Scientist: What stands out at this site is an arginine near the start of the target chain, a positive charge beside a largely hydrophobic helical surface. The target is the chaperonin family protein RbcX from an unclassified Chamaesiphon, and the binder is a 72-residue minibinder.

Target: MDRKQIAKATTKVISSYLTYQAVQTVLAQLNETNPRLALWLRSFSGRSILQDGEVYLLALLTENQELAFRIMAVREYLVEEIMDDLPEMVFHDIKHKNSQHRKQQLEKLSQLSITEPNSNLEPLSE

Starting binder: SNEIKVILKRMRKLIKKVAKSDPELAKKLEAVVKAFEEEYEKNDDDDDEELVEILEKLLEFVKEVLRKHKDQ

How do they meet?

Colleague: All structures and outcomes here are predictions, not measurements. The binder's second and third helices cover target I6, A7, A9, T10, I14 and Y17. The arginine, target R3, forms salt bridges with binder E39 and D48. The best design so far serves as the parent for each variant.

Scientist: Binder K28, in the second helix, rests against target L50. What does K28F do?

Colleague: It ranks far worse. With no reliable pose, there are no new contacts to read. A rigid, bulky ring may not fit where the flexible lysine does.

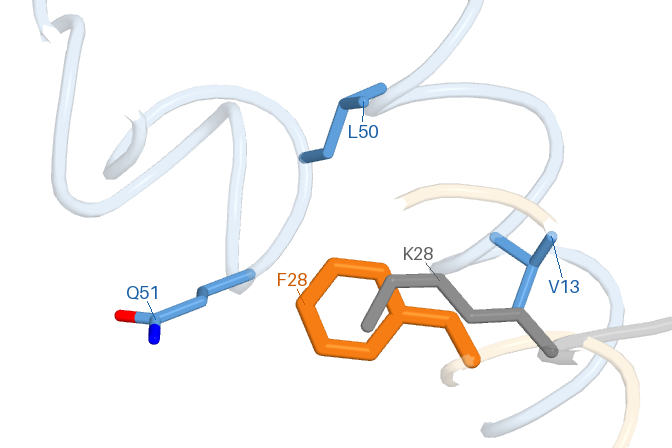
K28F near target V13, L50 and Q51, with the old side chain gray, the new one orange and target residues blue. The close-ups each come from a single predicted structure, whose polar contacts are dashed; the discussion ignores those that don't recur across predictions.

Scientist: In the third helix, binder E60 only grazes target L86. What about E60D?

Colleague: The ranking is essentially unchanged, so the parent stays. The shorter acid makes no lasting contact, and there was probably little to lose.

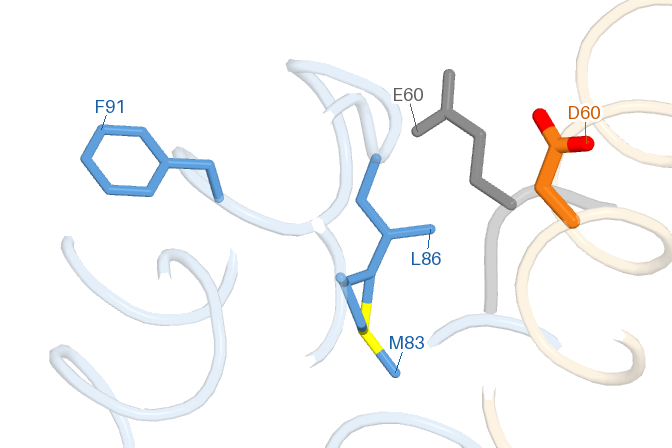
E60D with target M83, L86 and F91.

Scientist: Further along that helix, binder E64 lies against target I82 and D85, close to the latter's negative charge. And E64I?

Colleague: That ranks better and becomes the parent. The isoleucine packs against target M83 and L86, though binder D48 loses its packing against target R3. Removing an acid from beside another acid likely relieves repulsion.

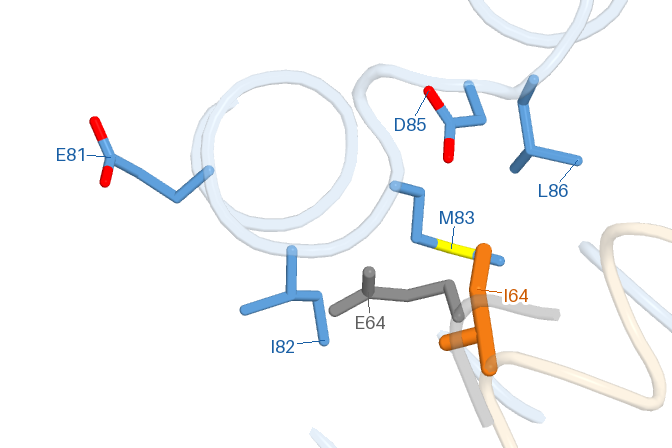
E64I with target E81, I82, M83, D85 and L86.

Scientist: Its neighbor, binder V65, touches target Y17. How does V65K fare?

Colleague: Far worse than the parent, and no dependable pose emerges. Presumably a charge is costly in a spot where a nonpolar side chain covers the tyrosine ring.

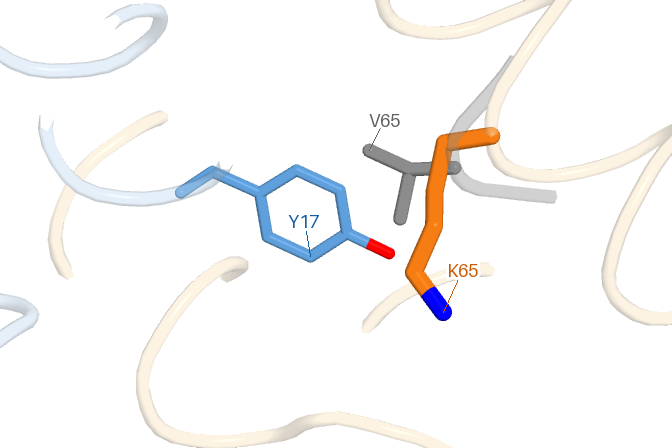
V65K with target Y17.

Scientist: Binder E39, in the second helix, contacts target R3 and I6 and pairs with the arginine's charge. What happens with E39Y?

Colleague: The variant ranks better and is carried forward. Tyrosine gives up the salt bridge but still packs against both residues. Binder K28 and L29 now reach target V13, and binder V32 reaches target T10, while contacts with target M1 and M89 and another with R3 drop away. The broad ring may seat this helix more favorably.

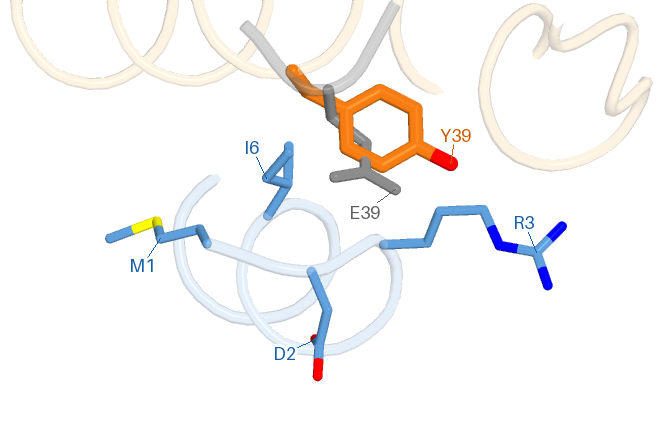
E39Y with target M1, D2, R3 and I6.

Scientist: With that tyrosine against target R3 and I6, what does Y39V do?

Colleague: It ranks far worse. Valine keeps only target I6, and binder V32, D48 and L51 lose packing against target T10, R3 and I6, respectively. A short, branched side chain probably fills this space poorly, and it is also less suited to a helix.

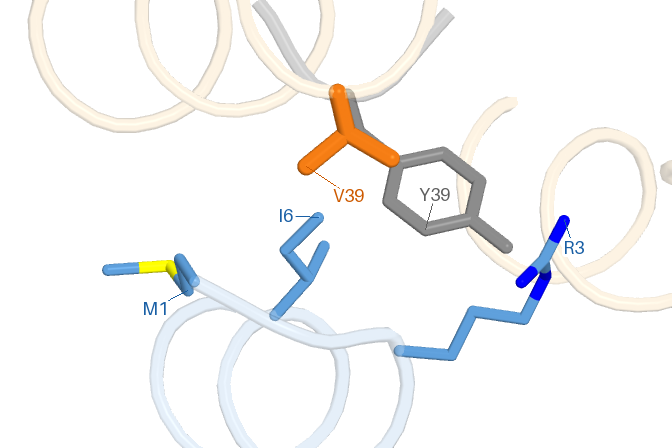
Y39V with target M1, R3 and I6.

Scientist: One turn back, binder F36 also sits against target I6. And F36E?

Colleague: This too ranks far worse. Glutamate still touches target I6 and adds a hydrogen bond to target T10, but binder K28 loses its contact with target V13 and its hydrogen bond to target Q51. The new bond apparently cannot pay for replacing a hydrophobic ring with a charge.

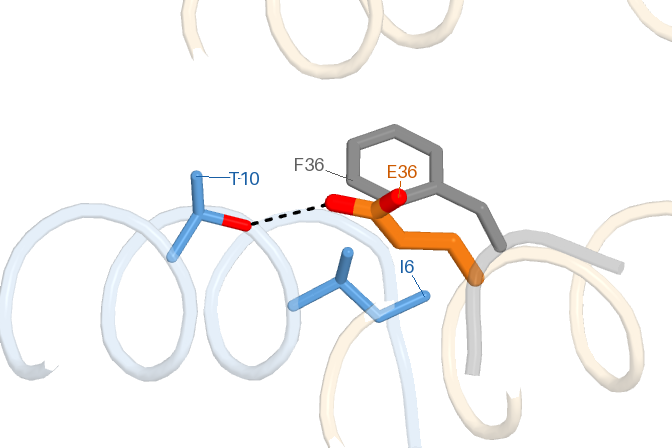
F36E with target I6 and T10.

Scientist: Binder D45 is in a loop, with no persistent target contact. What about D45N?

Colleague: It ranks level with the parent, which stays. Asparagine makes no lasting contact either, so this charge seems to matter little.

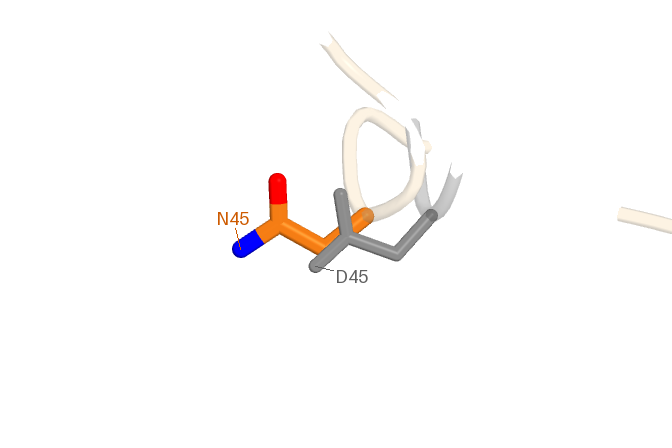
D45N, with no target residue near enough to draw.

Scientist: In the same loop, binder D48 packs against target R3 and forms a salt bridge with it. What comes of D48Y?

Colleague: A far worse ranking. Tyrosine fails to engage the target, and binder L51 loses target I6. Binder E50 picks up a salt bridge to target R3, but that evidently does not compensate. An acid at this particular spot probably helps position the arginine.

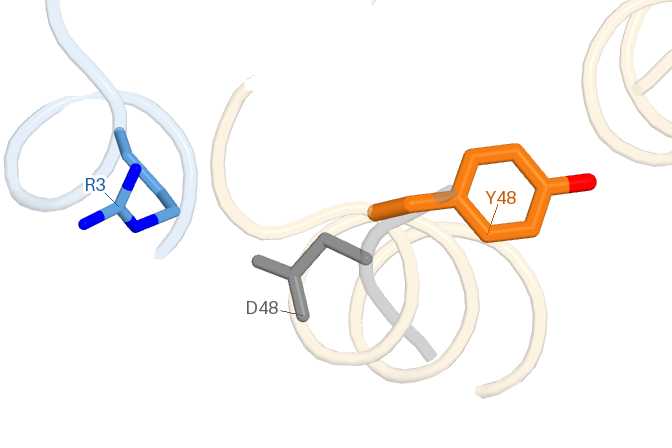
D48Y with target R3.

Scientist: Binder K57, in the third helix, hydrogen-bonds to the backbone of target D85 and touches target L86 and P87. And K57T?

Colleague: It ranks better, giving a new parent. Threonine gives up the hydrogen bond and packs against target P87 and M89. A compact, uncharged side chain may suit these nonpolar neighbors better than a long, charged one.

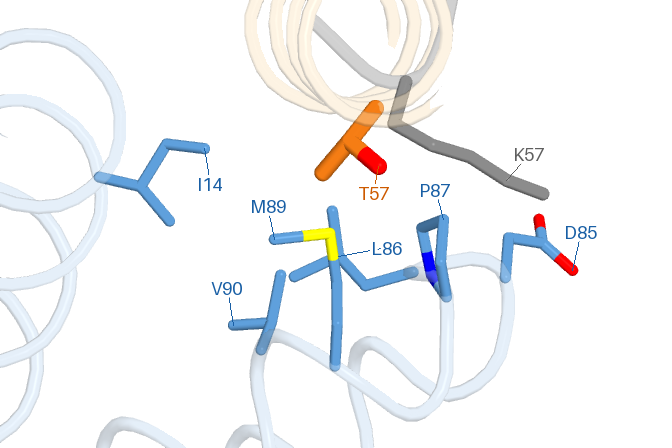
K57T with target I14, D85, L86, P87, M89 and V90.

Scientist: Binder V32, in the second helix, contacts target A9 and T10. What does V32I do?

Colleague: The ranking holds about steady, and valine stays. Isoleucine touches target A9 and V13, and binder A35 gains target M1 and I6. Either hydrophobic side chain seems to serve.

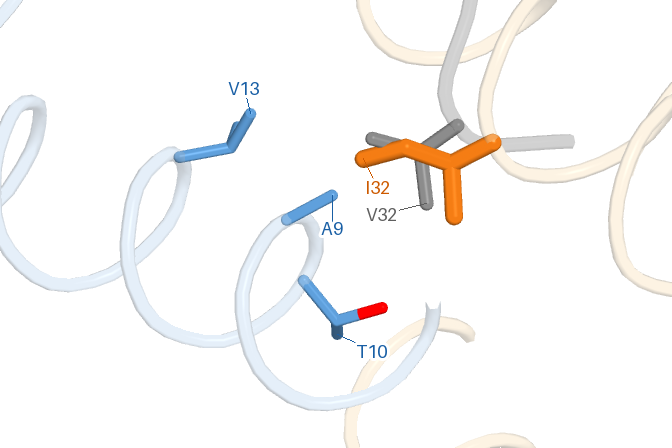
V32I with target A9, T10 and V13.

Scientist: Binder E3, in the first helix, has no regular contact with the target. How about E3Q?

Colleague: It ranks about the same and is not kept. Glutamine also stays clear of the interface, which likely explains the indifference.

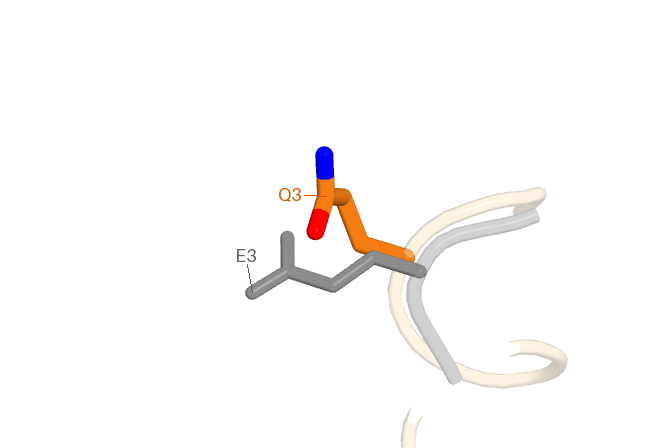
E3Q, with no target residue within drawing range.

Scientist: Binder D22, in the loop before the second helix, forms a salt bridge with target R47. What about D22H?

Colleague: No real change in rank, so the parent stands. Histidine just brushes target Y17. Binder D22 and E24 both lose their bridges to target R47, while binder I64 gains target M83 and binder K68 moves from target Q21 to I82. Those bridges look dispensable, or the shifts offset their loss.

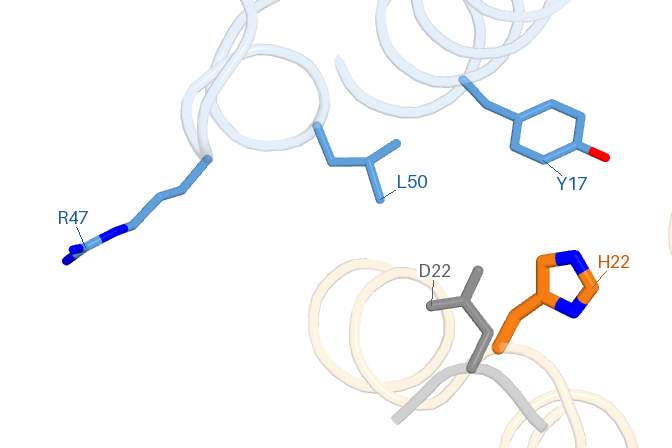
D22H with target Y17, R47 and L50.

Scientist: In the third helix, binder E53 touches target M89, and binder I64 now touches target D85 and L86. What do E53R and I64A do together?

Colleague: The pair ranks on par with the parent and is not adopted. Arginine makes no stable contact, and alanine touches target I82. This hints that losing the acid at binder position 64 matters more than gaining bulk, though the two substitutions could mask each other.

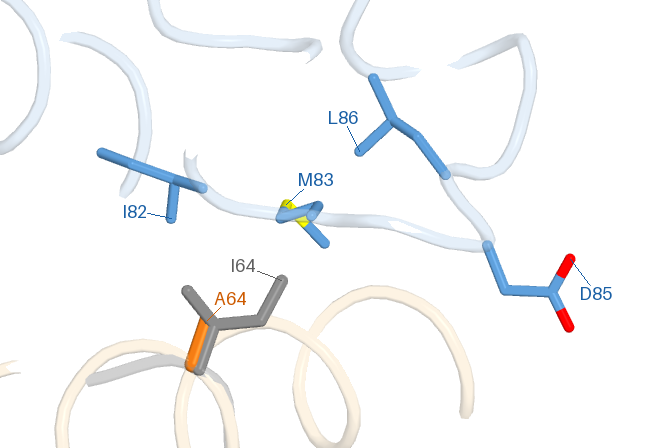
I64A, made alongside E53R, with target I82, M83, D85 and L86.

Scientist: Back to binder D48 and its salt bridge with target R3. What about D48A?

Colleague: That ranks worse. Alanine does not hold the arginine, and although binder D47 forms a bridge instead, binder L51 loses target I6 and binder I54 loses target M89. Since both a small and a large replacement fall behind, the missing aspartate is the likely common cause.

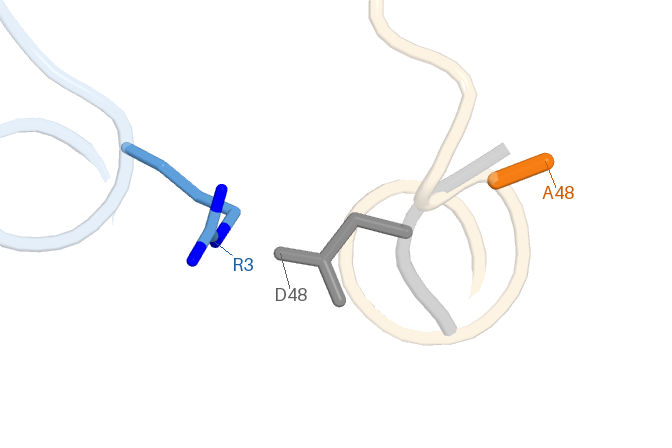
D48A with target R3.

Scientist: Binder D22 pairs with target R47, and binder V65 lies against target Y17. How do D22W and V65L fare together?

Colleague: They rank about even with the parent, which is retained. Tryptophan spreads over target Y17, Y20 and L50, the bridges to target R47 disappear, and leucine keeps target Y17. The added packing brings no net gain, but leucine appears acceptable where lysine is not, plausibly because it is nonpolar.

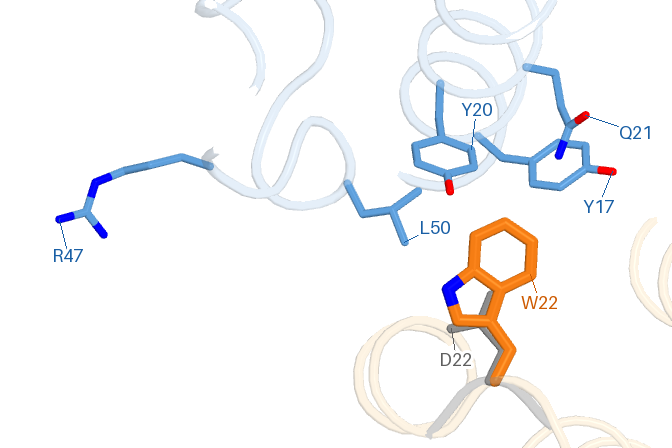
D22W, made alongside V65L, with target Y17, Y20, Q21, R47 and L50.

Scientist: Binder K28 now touches target V13 and hydrogen-bonds to target Q51, while binder Y39 covers target R3 and I6. What about K28N with Y39H?

Colleague: The rank barely moves, and neither is kept. Asparagine hydrogen-bonds to the backbone of target L50, histidine touches target I6, and binder E50 bridges to target R3. A polar residue at binder position 28 and a smaller ring at 39 seem tolerable, at least together.

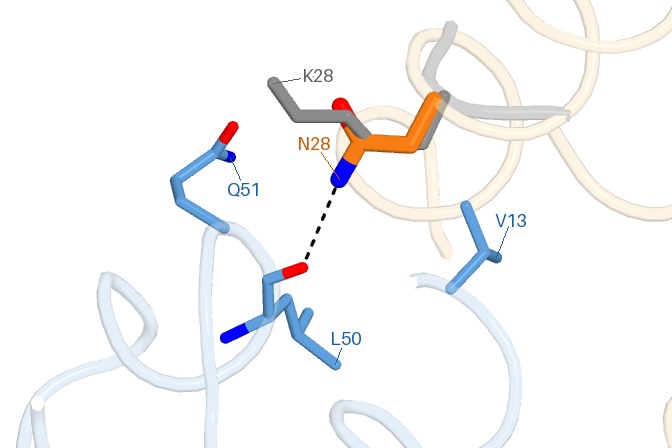
K28N, made alongside Y39H, with target V13, L50 and Q51.

Scientist: Binder E24, early in the second helix, also forms a salt bridge with target R47. And E24G?

Colleague: It ranks much the same, leaving the parent in place. Glycine has no lasting target contact, and binder I64 gains target M83. Again, pairing with target R47 seems to contribute little.

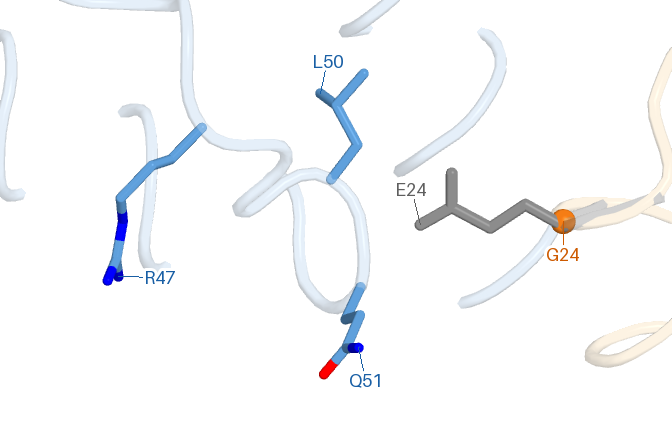
E24G with target R47, L50 and Q51.

Scientist: Binder D22 has its bridge to target R47, and binder E50, in the third helix, has no steady partner in this parent. What do D22Q and E50H do?

Colleague: Together they rank better, and both are kept. Glutamine only skims target Y17, and histidine makes no lasting contact. Binder D46 gains a salt bridge to target R3, and binder I64 and K68 gain target M83 and I82, while the bridges to target R47 go. Similar shifts accompany D22H without benefit, so the contacts do not readily explain the gain, and neither substitution can be credited alone.

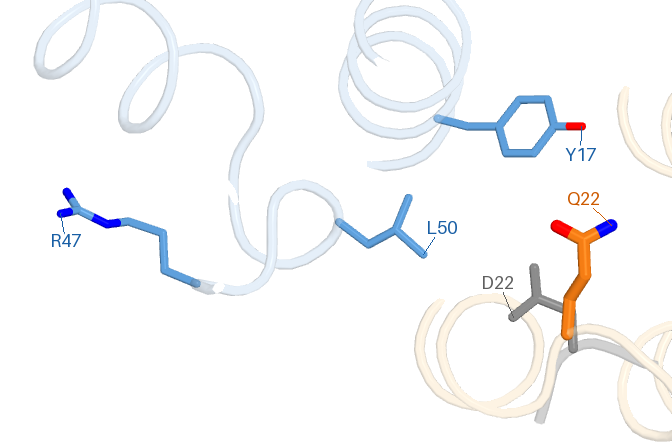
D22Q, made alongside E50H, with target Y17, R47 and L50.

Scientist: Which design comes out best overall?

Colleague: That last variant, carrying D22Q, E39Y, E50H, K57T and E64I. It ranks far better than the start, and its interface is predicted with confidence.

Final binder: SNEIKVILKRMRKLIKKVAKSQPELAKKLEAVVKAFEEYYEKNDDDDDEHLVEILETLLEFVKIVLRKHKDQ

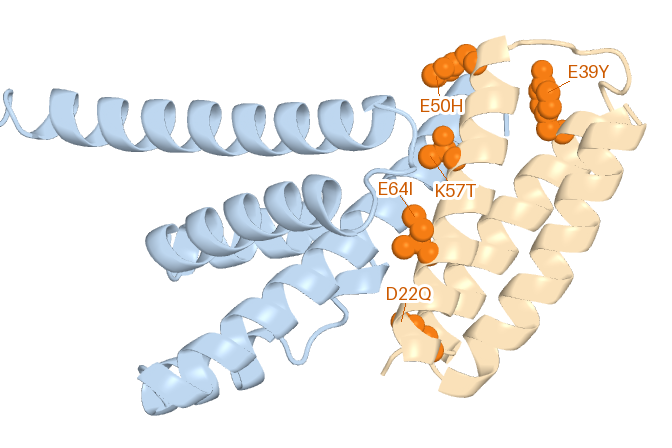
The final complex, with the target pale blue, the binder pale orange and the side chains that differ from the start as orange spheres.

Scientist: So what does this target want from a binder?

Colleague: The predictions favor hydrophobic cover along the target helix running from I6 to Y17, supplied by binder L25, L29, V32, F36, L51, I54, L58, F61 and V65. Most of those are untested individually, but a charge at 36 or 65 is heavily penalized. Around target R3, they favor aspartate at binder position 48 and a ring at 39, with tyrosine the best supported and valine one to avoid.

Facing the target stretch from I82 to M89, they favor a compact threonine at binder position 57 and a nonpolar residue at 64, with no acid there to crowd target D85. At binder position 28, they favor a polar side chain over phenylalanine. Salt bridges to target R47 appear optional, and the substitutions made alone at binder positions 3, 45 and 60 change little.